User: The target is a bacterial STAS domain-containing protein. What is its binding site like, and how does this 69-residue minibinder sit there?

Target sequence: MGIQEIKGEDYSIQYDAESVTVTFQGELSLSGPAEYAPIAELLDEVANGEPPTITLNLKQLEFVNSSGISMLSKFVISVRKKKTIQLLVLGSNDIPWQQKSLRNLEKLLPTLKLELG

Starting binder: SALIRAMVQQERELYNLIRAWAYSGELSRQESIDVLKFLKELVQAVPYNQEVRDLVKDIDDLIAELENQ

Co-folded model of the target and the binder:
């Protein structure tokens, strides 16, 4: 029992509280902050718990628009502010948006561990 | 106009945070420039409108200010 899910037509996000892992799948192309708010609130709630480690699994997130990347950037900043959390990001070398954008997230949080596979 | 501003509201909030961190030293000068360039790319991916133009101008002005320090 520790799995929450947010699902849309072209995407899903699953949170597993036992592994403290948020998994993104599909294509995130929501039109603005109101549509992203439930996802942002889930991420904020996880960071507010200050677990020793949070994992973002992005290996199946085939596309994200700029508004989605902005939302992830705000999450990374909130993790940095806590100063208590190790953020691990799992990505894919086969997904074009990820190489550049995930490197930019490292600039916001120097201790971020990025694993591209 | 309010709908247009909502389209880049997250990016405007990010800009405000990055600017504050640049002035406080939480980000170094070069880190701030690099992150602002990243933010500019995100803003420019939003369909062009007046708020996009204004935010891009604000980002460019701050980059120029930091480059002249």
């Amino acid at each position: 029992m520790g799995i929450q899910e947010i699902k849309g037509e072209d995407y899903s996000i699953q949170y597993d509280a036992e592994s403290v892992t948020v998994t993104f799948q599909g294509e995130l192309s929501l039109s603005g902050p109101a549509e992203y708010a439930p996802i942002a609130e889930l991420l904020d709630e996880v960071a507010n718990g200050e677990p020793p480690t949070i994992t973002l699994n992005l290996k199946q997130l085939e596309f994200v628009n700029s508004s989605g990347i902005s939302m992830l950037s705000k999450f990374v900043i909130s993790v940095r502010k806590k100063k208590t959390i190790q953020l691990l990001v799992l990505g894919s070398n086969d997904i074009p948006w990820q190489q550049k954008s995930l490197r930019n997230l490292e600039k916001l949080l120097p201790t971020l561990k990025l694993e591209l596979g | 106009s309010a709908l247009i501003r909502a389209m880049v509201q997250q990016e405007r909030e990010l800009y405000n945070l990055i600017r504050a961190w640049a002035y406080s030293g939480e980000l170094s000068r070069q880190e701030s420039i690099d992150v602002l360039k990243f933010l500019k790319e995100l803003v420019q991916a939003v369909p062009y409108n007046q708020e996009v133009r204004d935010l891009v101008k604000d980002i460019d002005d701050l980059i120029a200010e930091l480059e002249n320090q």

Model: The site is mostly helical, combining the target's hydrophobic Ile69, Ile77 and Leu108 with several serines, lysines and Arg80. The binder meets it with helices 1 and 2 and the loop between them. All structures here are models, and every effect on binding comes from a computed assessment of the interface rather than a measurement.

User: What does the binder mutation L17D, in helix 1, do in the first round?

Model: This variant is predicted to bind much more tightly. Leu17 only grazes the target's Ile77 and Lys81, whereas Asp17 rests against Ile77 and forms a salt bridge with Lys81. That charge pairing probably drives the gain, although other contacts shift too: binder Val35 reaches target Lys107, for example, and binder Glu26 loses its salt bridge to target Arg80. L17D is carried forward as the running best.

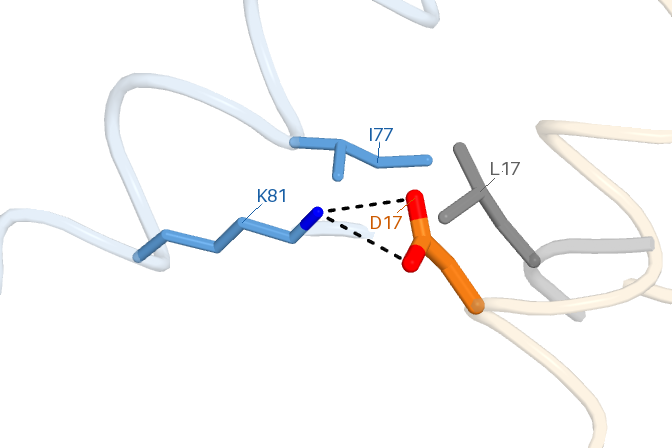
L17D is shown with the old side chain in gray, the new one in orange, and target Ile77 and Lys81 in blue. In every panel, a dashed line is a polar contact in that particular model; the discussion ignores those that don't recur across predictions.

User: What about E41Q, in helix 2?

Model: Predicted binding is about the same. Glu41 forms a salt bridge with target Lys100, while neutral Gln41 only brushes Lys100 and Asn104, which suggests that this bridge contributes little. The running best keeps glutamate.

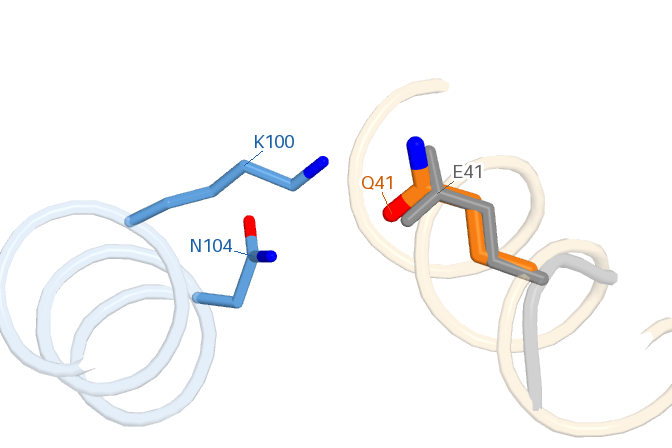
E41Q is shown beside target Lys100 and Asn104.

User: And F38S, in the same helix?

Model: The design is predicted to bind far more weakly. Phe38 lies against the target's Ile69 and Asn104, and a small, polar serine would probably leave that surface uncovered. The variant cannot be placed reliably on the target, so its contacts are unknown. Phe38 stays.

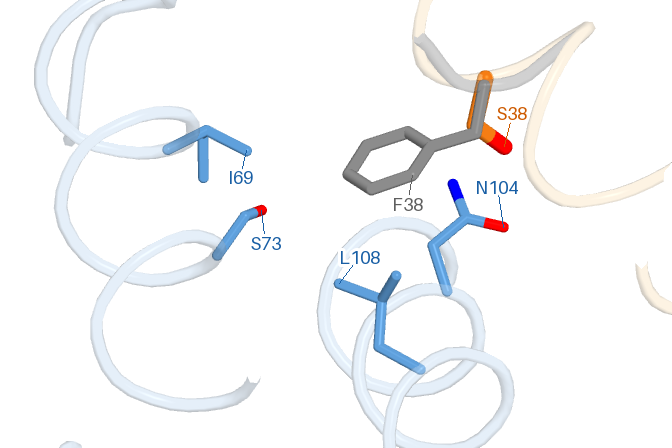
F38S is laid onto the earlier design's pose, with target Ile69, Ser73, Asn104 and Leu108.

User: How does A45Y, further along helix 2, fare?

Model: It leaves predicted binding essentially unchanged. Ala45 hardly reaches target Ser66, and the larger tyrosine settles against it. Elsewhere, binder Ala6 gains contact with target Pro33 while binder Ile18 parts from target Leu108. With no net benefit, alanine remains.

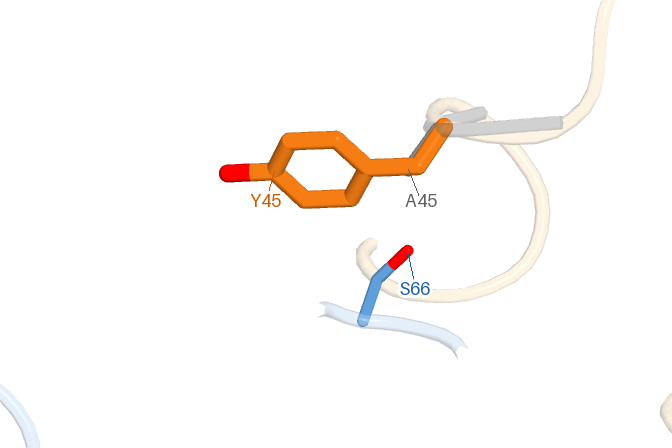
A45Y appears next to target Ser66.

User: What happens with E31N, also in helix 2?

Model: With this mutation, the binder is predicted to bind more tightly. Glu31 has no lasting contact with the target, but Asn31 nestles against its Lys107. A short, neutral amide may simply fit better here, even though glutamate's charge would seem to suit a lysine. The running best becomes L17D/E31N.

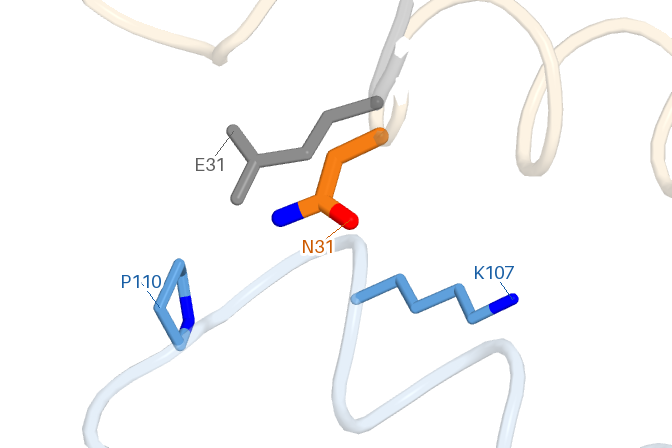
E31N is drawn with target Lys107 and Pro110.

User: What does L14N do in helix 1?

Model: The variant is predicted to bind about as tightly as the running best. Leu14 covers the target's Ser70, Ser73 and Lys74. Asn14 touches Lys74 and Ile77 instead, and binder Glu13 loses its salt bridge to Lys74. This partly polar patch apparently accepts either side chain, and leucine is retained.

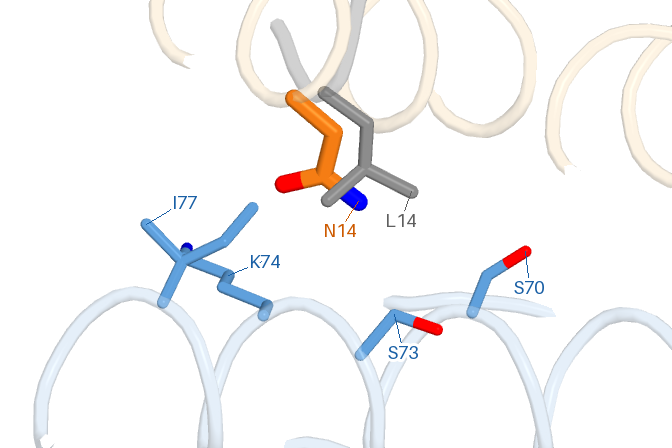
L14N is shown among target Ser70, Ser73, Lys74 and Ile77.

User: And M7I, earlier in that helix?

Model: No real change in binding is predicted. Both hydrophobic side chains merely skim the target around Ser31, Pro33 and Ser67, so the position seems peripheral. Binder Leu3 picks up contact with target Ser31, but the mutation is not kept.

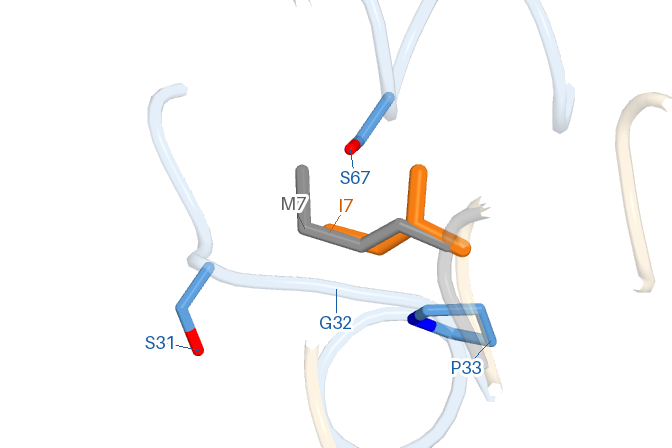
M7I appears near target Ser31, Gly32, Pro33 and Ser67.

User: How about reversing a charge in helix 1 with E11R?

Model: That design is predicted to bind more tightly. Glu11 hydrogen-bonds to target Ser70. Arg11 keeps that partner and adds hydrogen bonds to target Ser66 and Ser67, including the Ser66 backbone. Its long reach and donor-rich guanidinium group probably suit this cluster of oxygen atoms. Binder Leu3 also meets target Ser31, and the running best is now E11R/L17D/E31N.

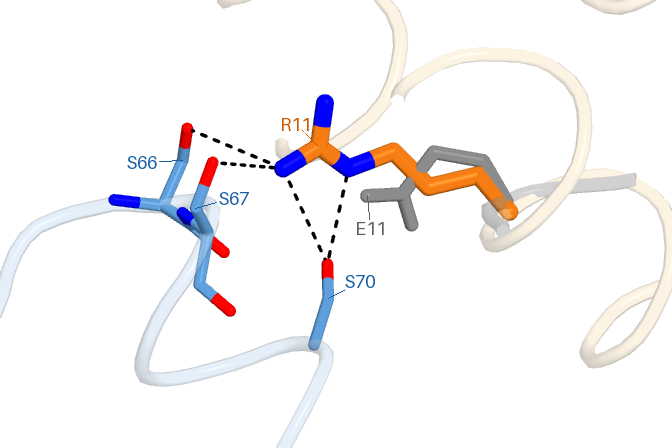
E11R is shown with target Ser66, Ser67 and Ser70.

User: What comes of E51L, in helix 3?

Model: Computed binding holds steady. Neither glutamate nor leucine makes a persistent contact with the target from here, so Glu51 stays.

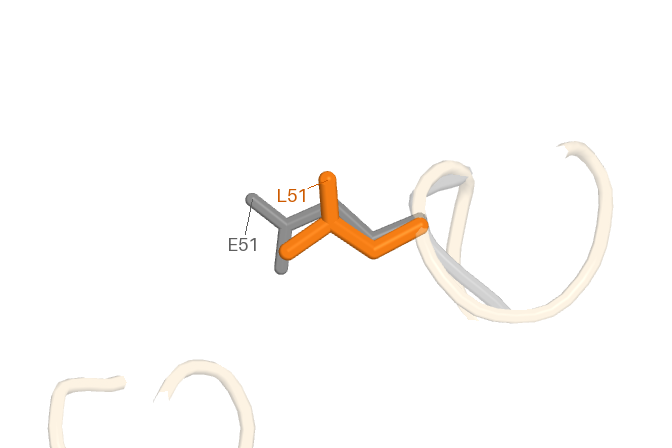
E51L is shown with no target residue close enough to draw.

User: What about F38M, back in helix 2?

Model: It is predicted to bind comparably. In the running best, Phe38 touches the target's Ile69, Ser101 and Asn104, while Met38 keeps only Asn104. Methionine may preserve enough nonpolar bulk, which serine lacks. The running best is unchanged.

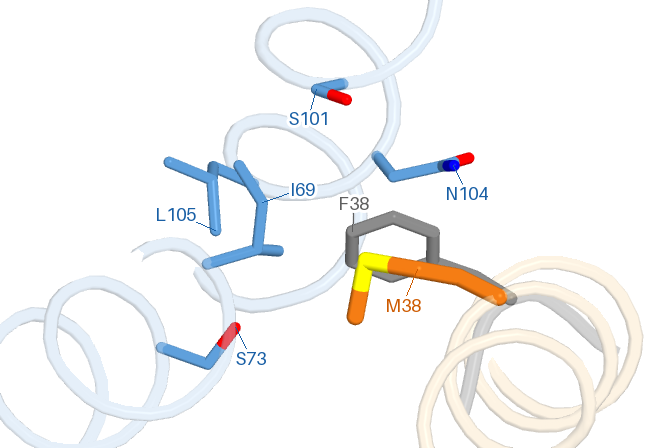
F38M is drawn among target Ile69, Ser73, Ser101, Asn104 and Leu105.

User: And Q10T, in helix 1?

Model: Predicted binding is much the same. Gln10 spans target Pro33 and Lys74, whereas the shorter threonine reaches only Pro33. Binder Arg11 also loses its hydrogen bond to target Ser70. Neither lost contact appears essential, and Gln10 remains.

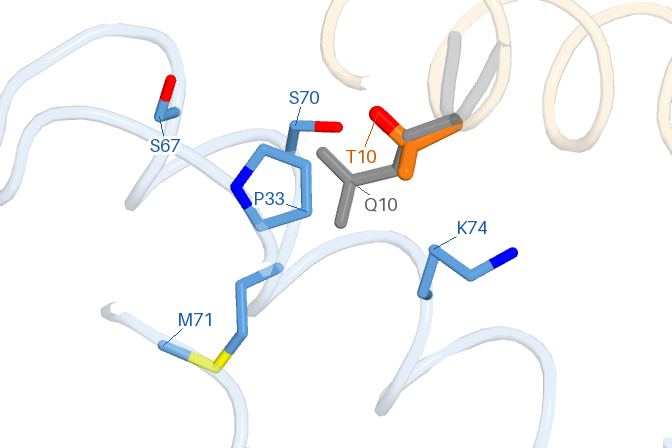
Q10T appears with target Pro33, Ser67, Ser70, Met71 and Lys74.

User: How does the round with E26F, in the binder's loop, turn out?

Model: This variant is predicted to bind much more weakly and is set aside. Both residues make a backbone hydrogen bond to target Arg80, but phenylalanine cannot keep the salt bridge that Glu26 now forms with target Lys83. Losing an acid beside these basic residues is the likely cause. Binder Gln10 and Arg11 also let go of target Lys74 and Ser70, respectively, but Q10T tolerates similar losses.

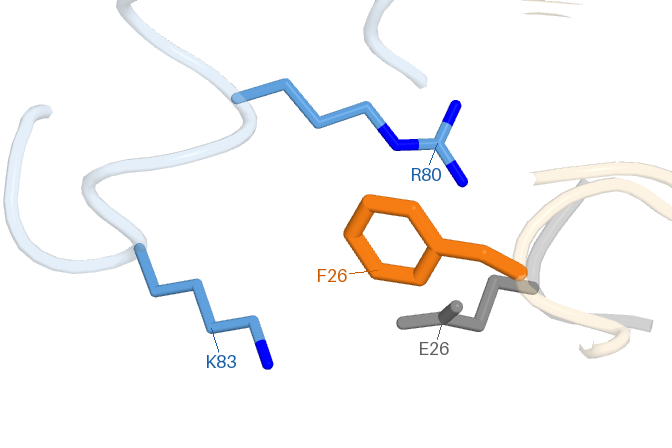
E26F is shown beside target Arg80 and Lys83.

User: What does F38W do in helix 2?

Model: Binding is predicted to stay level. Tryptophan retains phenylalanine's contacts with target Ile69, Ser101 and Asn104 and extends to Lys100 and Leu105. There seems to be room for a larger ring but no reward for it, so Phe38 is kept.

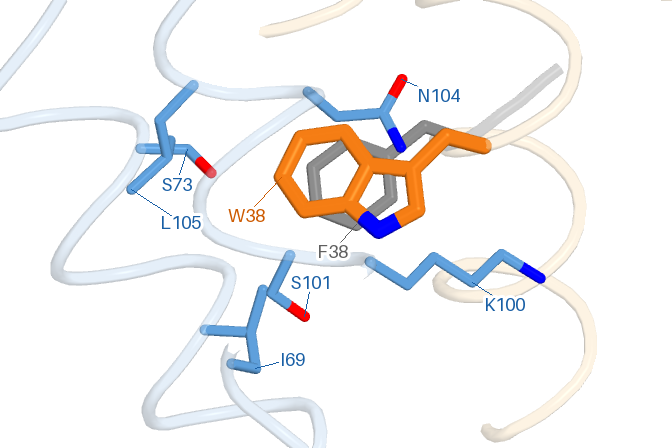
F38W is drawn with target Ile69, Ser73, Lys100, Ser101, Asn104 and Leu105.

User: And E41D, one turn along?

Model: The shorter acid is predicted to bind about equally well. Like glutamate, it forms a salt bridge with target Lys100. Meanwhile, target Ser70 trades its hydrogen bond with binder Arg11 for one with binder Gln10. Glu41 stays.

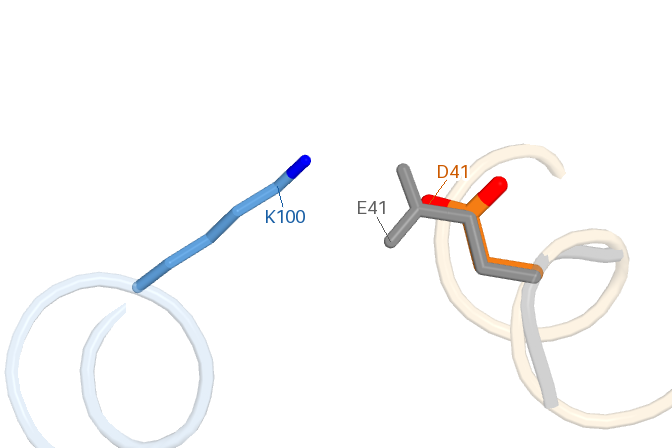
E41D appears next to target Lys100.

User: What about L3R, near the start of helix 1?

Model: It makes no appreciable difference to predicted binding. Arg3 lies against target Ser31, as leucine does, and adds a salt bridge to target Glu35. A charge pair at the edge of an interface may be too exposed to water to add much. The mutation is not adopted.

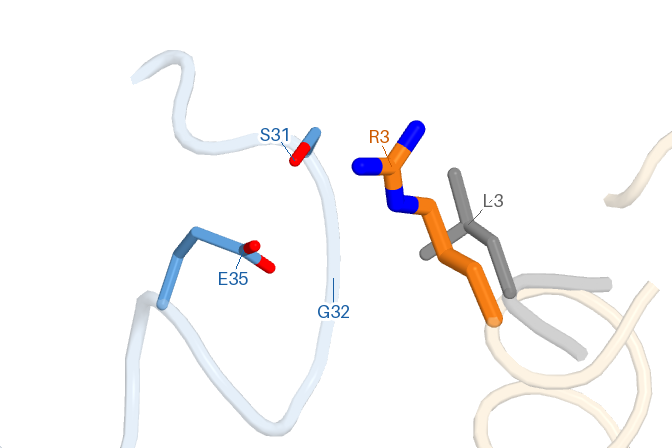
L3R is shown near target Ser31, Gly32 and Glu35.

User: And L3T at the same position?

Model: Here too, predicted binding is similar. Threonine gives up leucine's close contact with target Ser31 and only grazes that loop, suggesting that little depends on this side chain. Leu3 remains.

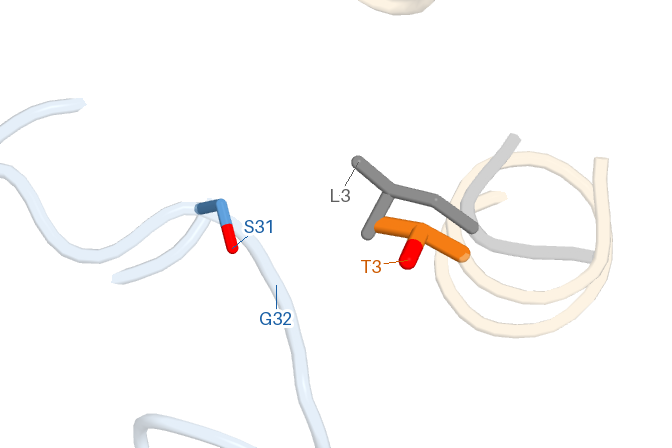
L3T is drawn beside target Ser31 and Gly32.

User: How does F38Y fare in helix 2?

Model: The tyrosine variant is predicted to bind far more weakly. It keeps phenylalanine's contacts with target Ile69, Ser101 and Asn104 and even adds a hydrogen bond to Ser101, so the contacts do not explain the drop. One possibility is that burying the hydroxyl costs more than this bond repays. Phe38 stays.

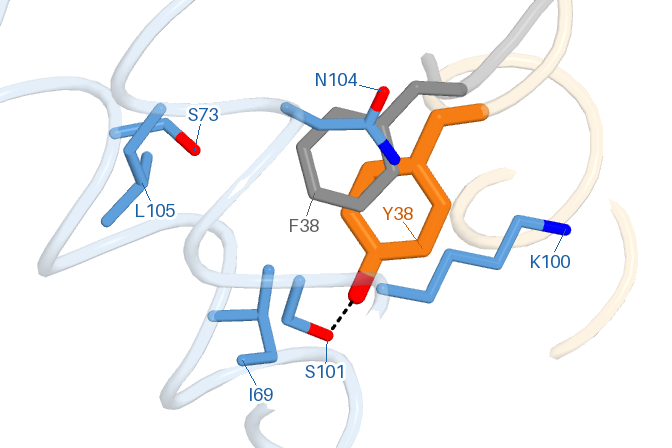
F38Y appears among target Ile69, Ser73, Lys100, Ser101, Asn104 and Leu105.

User: What happens with D17E, in helix 1?

Model: Expected binding is practically unaltered. Both acids rest on target Ile77 and pair with Lys81, so charge seems to matter more than length. The running best keeps Asp17.

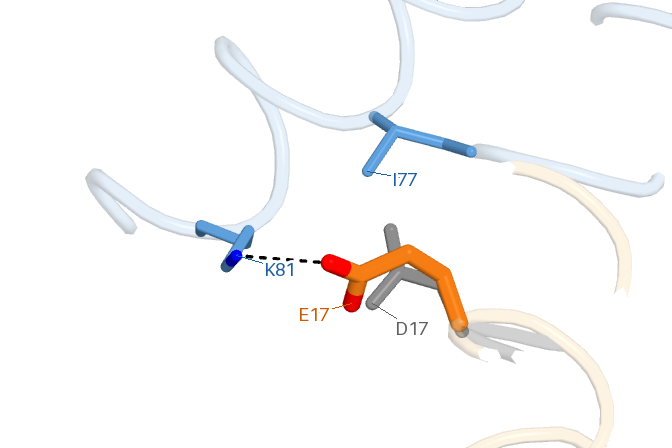
D17E is shown with target Ile77 and Lys81.

User: And A45I, in helix 2?

Model: This design is predicted to bind more weakly, so alanine is retained. Isoleucine presses against target Ser66, which alanine scarcely reaches, but tyrosine does so without penalty. Contact and size alone therefore do not explain the result. Isoleucine's branching close to the backbone may fit poorly here.

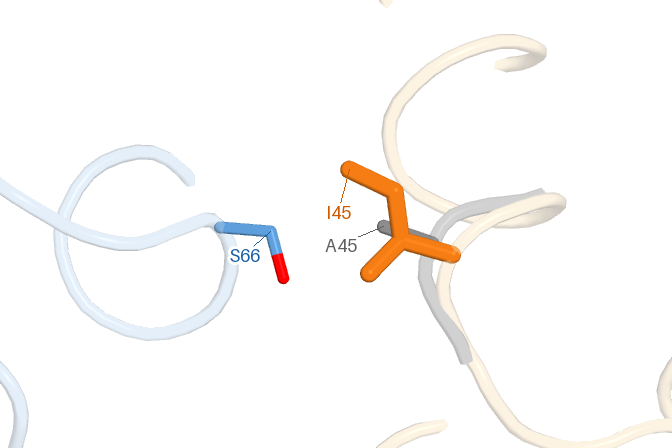
A45I is drawn next to target Ser66.

User: Which design ranks best overall?

Model: It is E11R/L17D/E31N, which is predicted to bind much more tightly than the start and has a confidently modelled interface.

Its sequence: SALIRAMVQQRRELYNDIRAWAYSGELSRQNSIDVLKFLKELVQAVPYNQEVRDLVKDIDDLIAELENQ

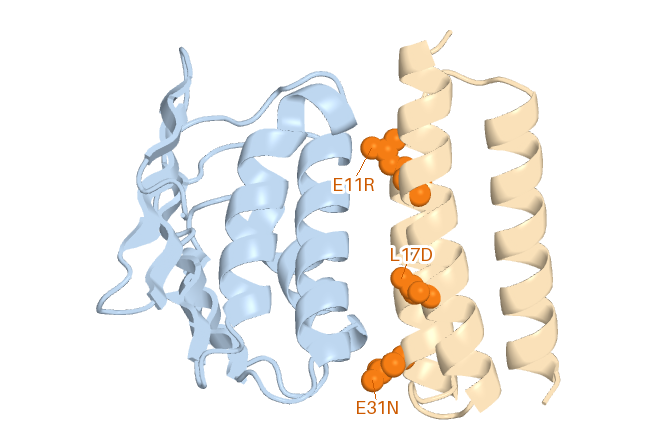
The whole final complex shows the target in pale blue and the binder in pale orange, with side chains that differ from the start as orange spheres.

User: So what does this target want from a binder?

Model: The predictions favor acids at binder positions 17 and 26, facing target Lys81 and Lys83, with either aspartate or glutamate serving at 17. They also favor arginine at 11, to hydrogen-bond with the target's serine cluster, and asparagine at 31, against target Lys107. Position 38 calls for a large, mostly nonpolar side chain: phenylalanine, methionine or tryptophan. Binder Trp21, Val35 and Leu42 cover target Ile77, Leu108 and Ile69, respectively, though no round tests their importance.

Binder positions 3, 7, 10, 14, 41 and 51 tolerate the substitutions tried, and extra contacts alone do not ensure tighter predicted binding. The changes that the predictions argue against are serine or tyrosine at 38, phenylalanine in place of the acid at 26 and, less strongly, isoleucine at 45.